A binder for this site on UPF0337, a protein from Alphaproteobacteria, faced a mixed surface. Tryptophan, tyrosine and isoleucine side chains lay among acids and arginines, mostly on helices. Covering greasy groups is generally favorable, but burying a charge without a partner is costly, so the problem was to do one without the other.

The target sequence: MPPKSPPILYKVELMPRPFSLQSNKARRNVMDWNRVEGNWKQMKGKIKEQWGKLTDDDLDQIAGKRDQLEGKIQERYGIARDRARRDIDDWYGNQTWH

The starting nanobody: QVQLVETGGGLVQAGGSLRLSCAASGNNSDIGTMGWYRQAPGKQRELVAAINYYGKIKYADSVQGRFTISRDNAKNAVYLQMNSLTPEDTAVYFCNAGEHFGFQPGSGDQYWGQGTQVTVSS

Residues are numbered sequentially along each chain, without an antibody numbering scheme. Every structure and every change in binding was computed, and none was confirmed by measurement. Each variant was built on the best design so far, called the reference, and all mutations were in the binder.

## Q110A

With Q110A, predicted binding came out about equal to the starting design's. Neither the glutamine nor the alanine at this CDR3 position kept a lasting contact with the target, so although the binder moved, there was little to lose. The starting design remained the reference.

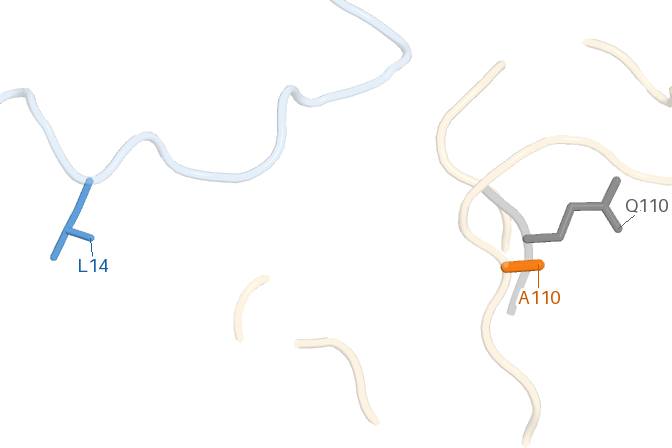
Q110A near target L14, with the old side chain in gray, the new one in orange and the target's residues in blue. Throughout, dashed lines are the polar contacts of just the one model drawn; only those that persist from model to model count as bonds in the text.

## G102L+G106D

G102L+G106D came out ahead in the prediction and became the reference. In CDR3, G102 had only grazed target D90, whereas leucine lay against both D90 and N94 on the target's helix. D106 brushed target R17, where glycine had made no regular contact.

The binder resettled, and its F101 gave up packing against target D90 and W91, along with a backbone hydrogen bond to D90. Leucine's added surface was a plausible source of the gain, but this pair alone could not establish that.

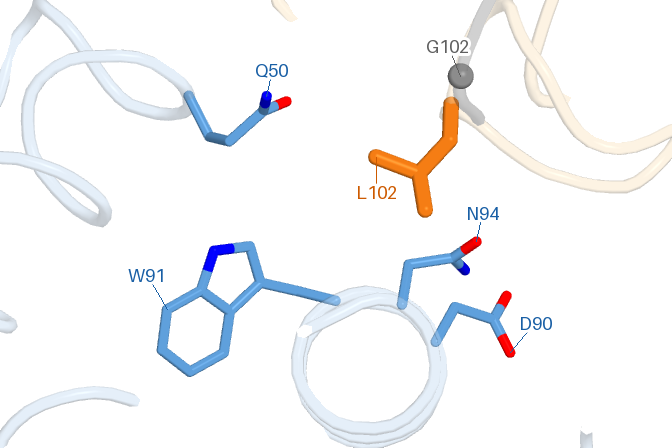
G102L beside target Q50, D90, W91 and N94.

## Y54S+Q104Y

With Y54S+Q104Y, the binder was predicted to hold the target far less firmly, and the pair was dropped. Y54, in CDR2, had nestled among target W51, I73, Y77, I79 and D87, and hydrogen-bonded to D87. Q104, in CDR3, had no regular partner. The variant could not be placed reliably, but losing the ring seemed the likelier cause: serine keeps a hydroxyl with little of tyrosine's reach or bulk.

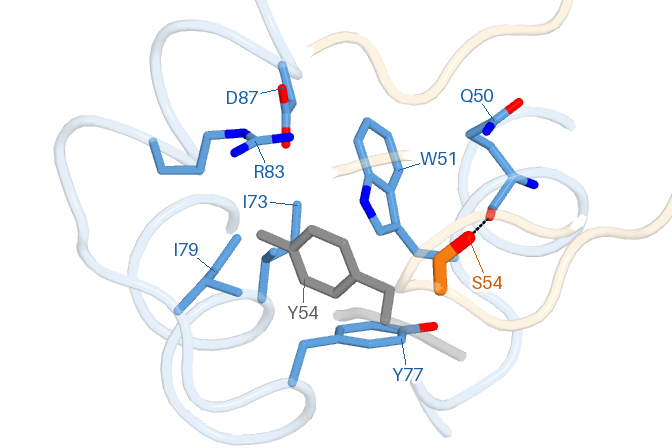
Y54S among target W51, I73, Y77, I79 and D87.

## D106G

After D106G, modelled binding moved neither up nor down, and the reference kept D106. Restoring glycine removed the faint contact with target R17, while binder F101 regained target W91 as the complex adjusted. This variant amounted to the starting design with G102L alone, so it pointed to the leucine as the source of the earlier gain.

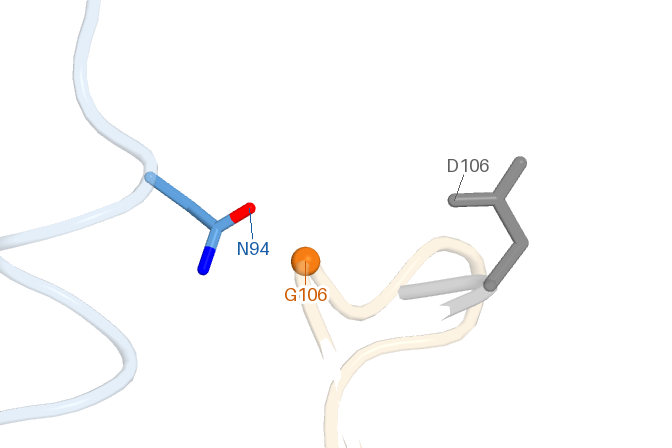
D106G near target N94, with the old binder overlaid on the new pose.

## Q104L

With Q104L, computed binding was about equal to the reference's, and the mutation was not kept. Leucine skimmed target N94, which glutamine had not consistently reached, and a change in seating brought binder F101 against target W91. A glancing hydrophobic contact with a polar residue apparently offered little.

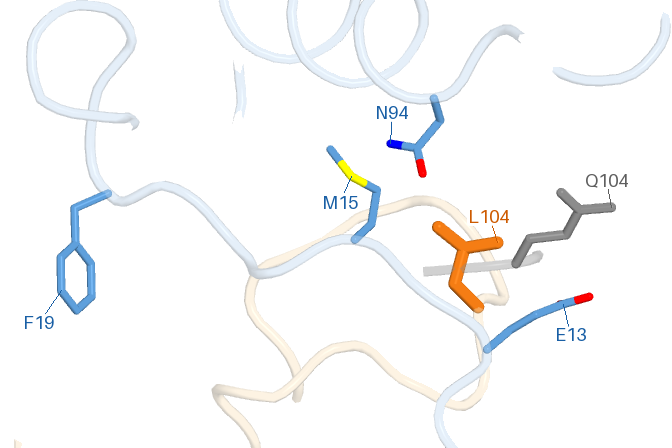
Q104L with target E13, M15, F19 and N94.

## Y54I

Y54I fell far behind the reference in the prediction and was discarded. No trustworthy complex emerged, but with only one mutation the loss could be assigned to this position. Isoleucine is hydrophobic, yet it lacks both the flat ring that lay against target W51 and Y77 and the hydroxyl suited to target D87. Greasiness alone seemed insufficient.

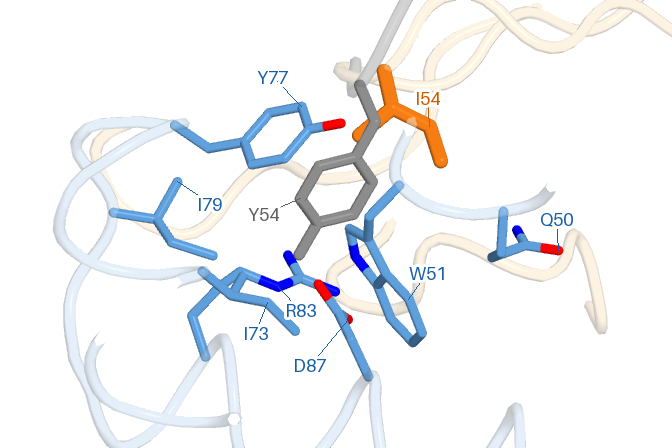
Y54I among target W51, I73, Y77, I79 and D87.

## D30A+Y54I

With D30A+Y54I, the modelled hold on the target was far weaker, and the reference stood. Alanine removed the CDR1 acid that had formed a salt bridge with target R86, and the binder's position was again uncertain. Since Y54I alone had caused a large drop, this said little about the value of that bridge.

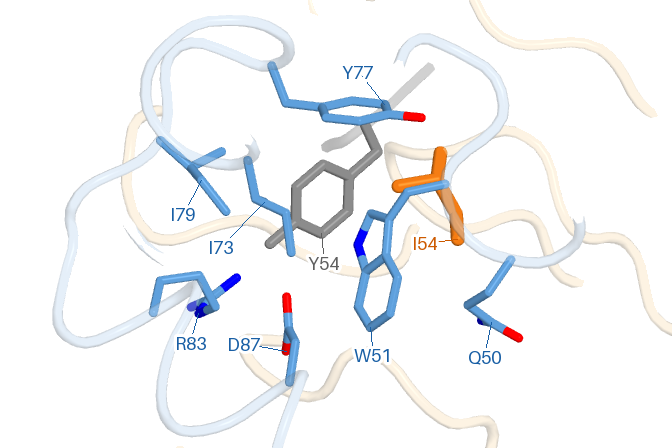
Y54I, from the pair with D30A, beside target W51, Y77 and D87.

## Y53A+D106T

Predicted binding held steady after Y53A+D106T, and neither was adopted. Y53, in CDR2, had rested against target I79 and R83, whereas alanine only grazed I79. Threonine lost the light touch of D106 on target R17. As the binder moved, its K56 traded a salt bridge with target E49 for a hydrogen bond to that residue's backbone. Unlike its neighbor Y54, this tyrosine appeared dispensable.

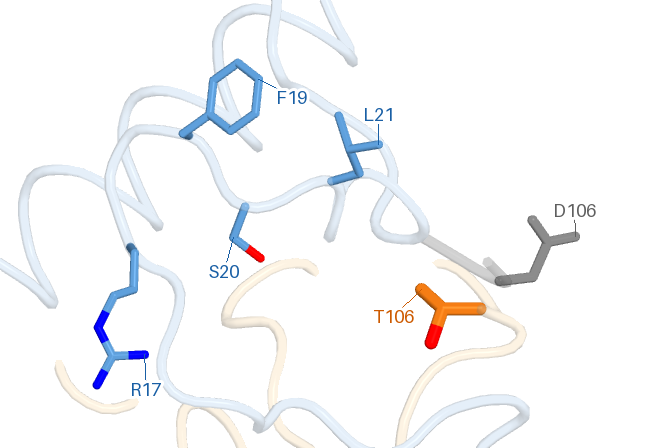
D106T near target R17, F19, S20 and L21.

## G108S

With G108S, expected binding was about the same, leaving the reference unchanged. Neither residue at this CDR3 position engaged the target consistently. The binder shifted and lost a backbone hydrogen bond between its S29 and target R83, with no apparent net cost.

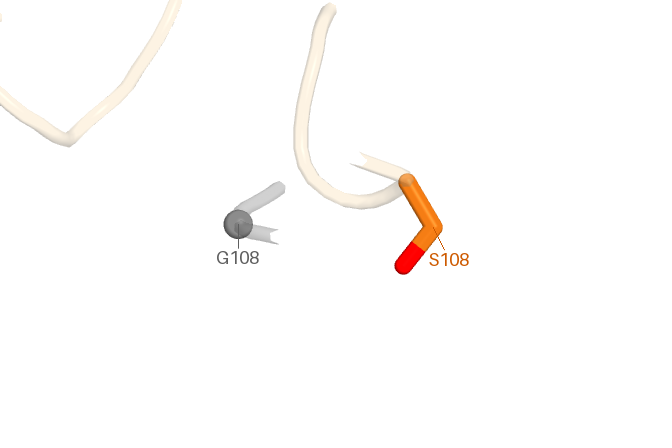
G108S with the old binder overlaid on the new pose and no target residue close enough to draw.

## I31W+Q104F

I31W+Q104F was predicted to trail the reference and was set aside. I31, in CDR1, had lightly touched target R83, but neither new aromatic found a stable partner. In the altered complex, binder S29 lost its backbone hydrogen bond to target R83, and binder F101 came away from target W51. The added bulk may have disturbed the fit, though neither mutation could be singled out.

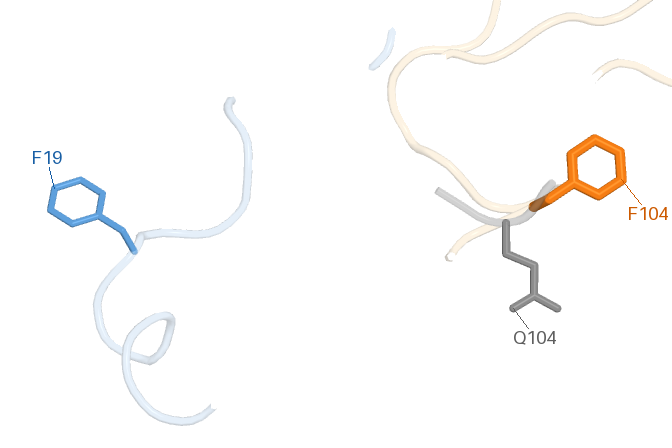
Q104F near target F19.

## D30N+Y54D

With D30N+Y54D, the binder was expected to grip the target far less firmly, so the reference stayed. Asparagine removed the charge that had paired with target R86. Aspartate replaced the ring with a short acid, probably a poor match for a hydrophobic patch that already held target D87. With no dependable structure, that explanation remained an inference.

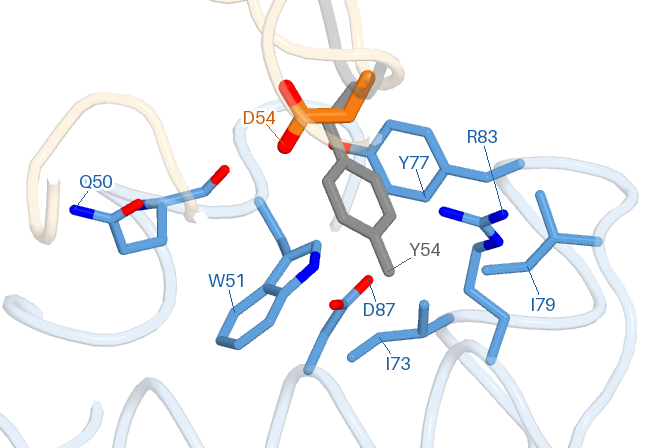
Y54D among target W51, I73, Y77, I79 and D87, with the variant overlaid on the earlier pose.

## F101V+S107R

Computed binding moved downward after F101V+S107R, and the pair was not kept. In CDR3, F101 had lain against target W51 and D87, but in the repositioned binder valine reached only D87. Neither serine nor arginine at 107 made lasting contact. Losing the ring against the tryptophan was the likelier cause, although it was not tested alone.

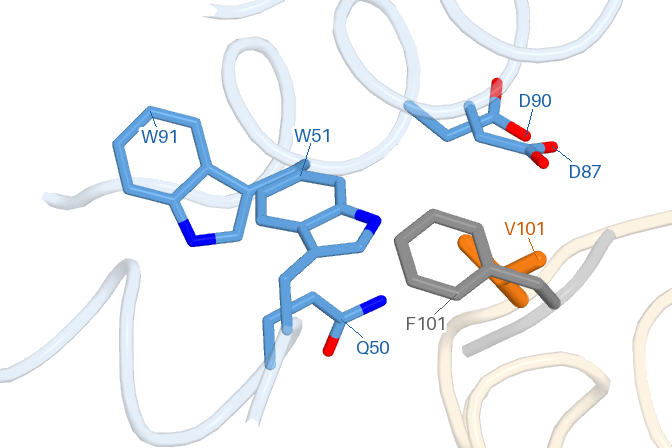
F101V beside target Q50, W51, D87, D90 and W91.

## K56V

With K56V, predicted binding came out stronger, making this the new reference. The CDR2 lysine had formed a salt bridge with target E49, whereas valine sat against neighboring Q50. As the binder resettled, its F101 picked up target W91 and its Y54 lost target I73.

Exposed salt bridges often yield little, because water competes for both charges and a long lysine must give up flexibility. A compact, nonpolar side chain may simply have fitted this helix at lower cost.

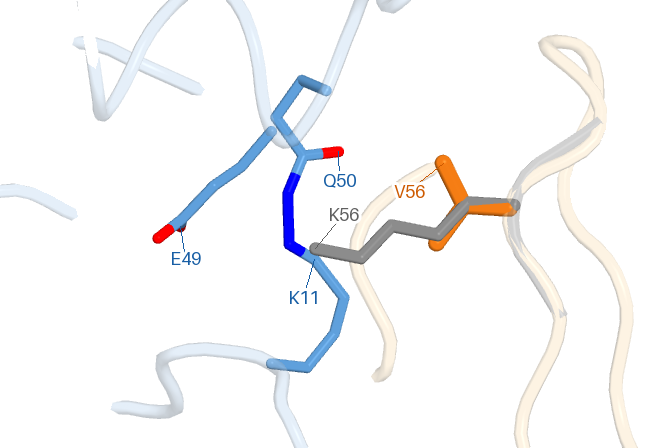
K56V near target K11, E49 and Q50, with the old binder overlaid on the new pose.

## Y54A+L102R

Y54A+L102R landed far behind in the prediction and was discarded. Alanine stripped away the ring and hydroxyl at 54, while arginine put a charge where leucine had been resting against target Q50 and N94. No reliable arrangement was found, and the arginine's effect could not be separated from the loss of Y54.

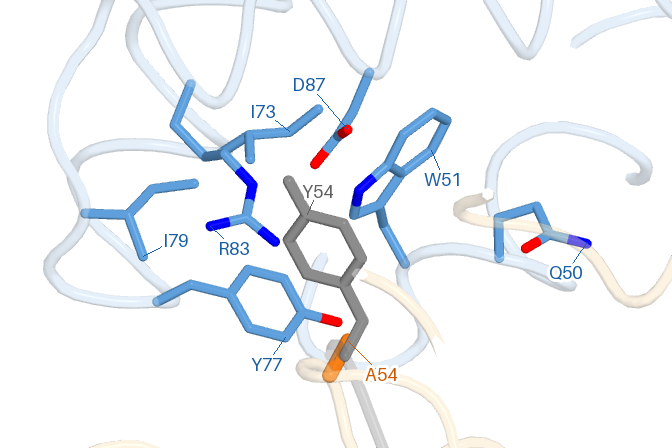
Y54A among target W51, Y77, I79 and D87, with the variant overlaid on the earlier pose.

## Q104N+D106S

With Q104N+D106S, the modelled binder held on about as firmly, and the reference was retained. Q104 had by now acquired a hydrogen bond to target N94, which the shorter asparagine only brushed after the binder moved. Neither residue at 106 had a regular partner. That hydrogen bond seemed to be worth little.

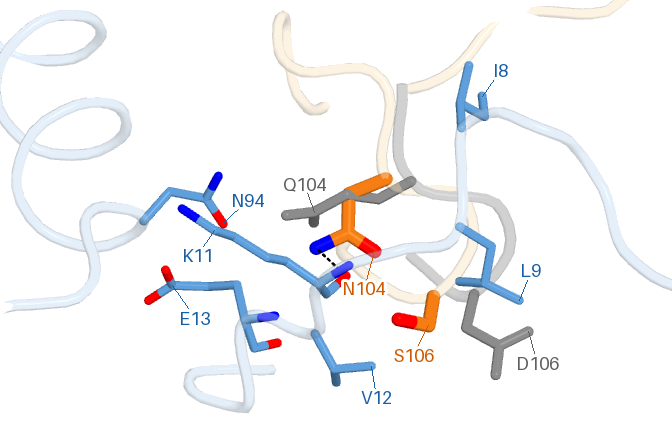
Q104N+D106S near target K11, E13 and N94, with the old binder overlaid on the new pose.

## Y54I+F103Y

Predicted binding dropped steeply after Y54I+F103Y, and neither was carried forward. F103, in CDR3, had made no consistent target contact, and giving it a hydroxyl did not make up for losing the tyrosine that bonded to target D87. As with Y54I alone, the complex could not be modelled with confidence.

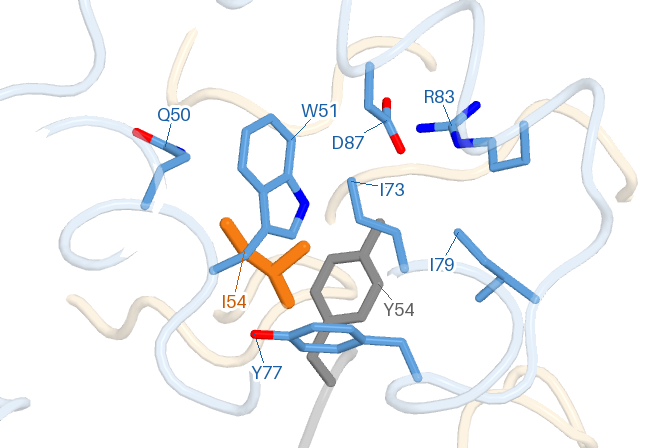
Y54I, from the pair with F103Y, beside target W51, Y77 and D87.

## D30E+E99Y

With D30E+E99Y, computed binding roughly matched the reference, which stayed in place. Glutamate preserved the salt bridge to target R86 through a change in seating, suggesting that either acid could reach. In CDR3, tyrosine skimmed the same arginine, where E99 had lacked a regular partner.

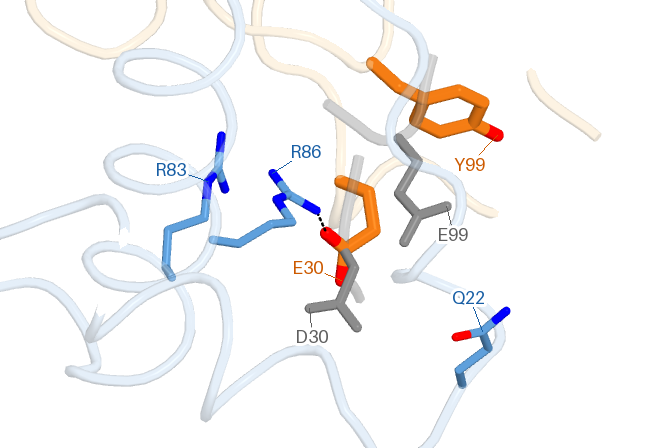
D30E+E99Y beside target Q22, R83 and R86.

## Y54M+P105F

Y54M+P105F was predicted to fall far behind and was dropped. P105, in CDR3, had not engaged the target, though replacing a proline can reshape a loop. Methionine is long and flexible, but offers neither an aromatic face for target W51 and Y77 nor a hydroxyl for target D87. The binder's placement was unresolved, as with every other replacement of Y54.

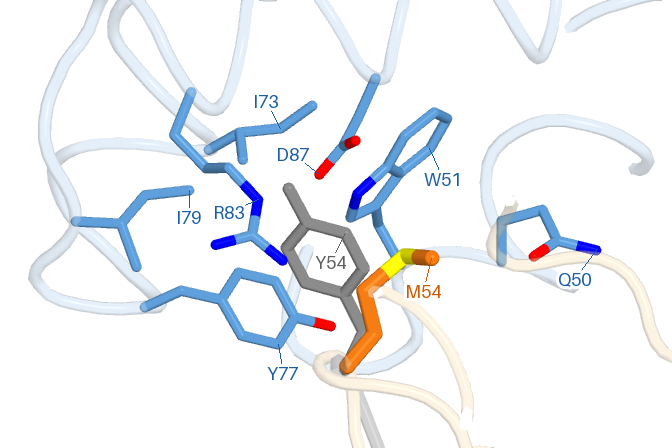
Y54M among target W51, Y77, I79 and D87, with the variant overlaid on the earlier pose.

## Y53I+Q110D

With Y53I+Q110D, the binder was predicted to hold the target more firmly, and it became the reference. Isoleucine kept the tyrosine's contact with target R83 but let go of target I79. Position 110 still had no lasting partner.

In the new seating, binder Y54 recovered target I73. Binder D30 and E99 gained backbone hydrogen bonds to target R83, while binder I31 lost its own. The smaller residue at 53 may have allowed this fit, but Y53A+D106T had brought no gain, and the added charge at 110 could also have contributed.

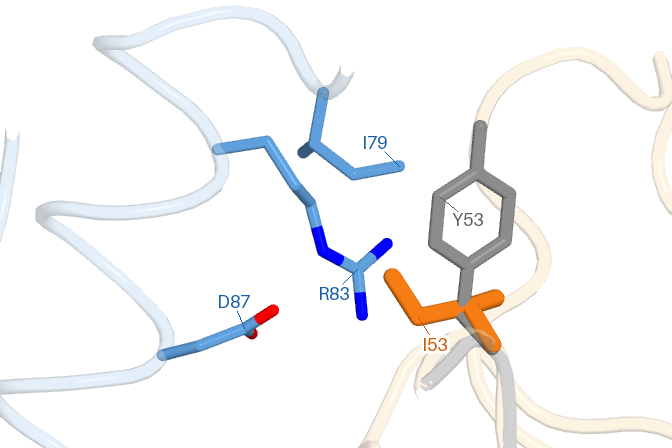
Y53I beside target I79, R83 and D87, with the old binder overlaid on the new pose.

## What the target wants

The best design carried Y53I+K56V+G102L+G106D+Q110D. It was predicted to bind far better than the start, with a confidently modelled interface.

Its sequence: QVQLVETGGGLVQAGGSLRLSCAASGNNSDIGTMGWYRQAPGKQRELVAAINIYGVIKYADSVQGRFTISRDNAKNAVYLQMNSLTPEDTAVYFCNAGEHFLFQPDSGDDYWGQGTQVTVSS

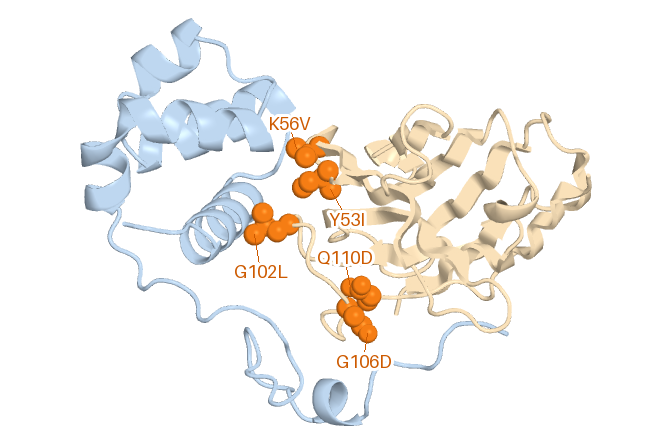
The final complex, with the target in pale blue, the binder in pale orange and the side chains that differ from the start as orange spheres.

Above all, the predictions favored tyrosine at binder position 54, with its ring against target W51, I73 and Y77 and a hydrogen bond to target D87. They also supported, less directly, phenylalanine at 101, against target Q50, W51, D87 and W91.

Around these aromatics, they favored aliphatic side chains: leucine at 102 against target D90 and N94, and valine at 56 against target Q50. Isoleucine suited position 53 beside target R83, though its own contribution was never isolated. Either acid at 30 maintained the bridge to target R86, whose necessity remained unproven.

The predictions argued most strongly against small, aliphatic or acidic replacements for Y54 and, more tentatively, against shrinking F101 or adding bulky rings at 31 and 104 together. They offered little reason to preserve the lysine bridge to target E49, or to expect much from light contacts at binder positions 104 and 106.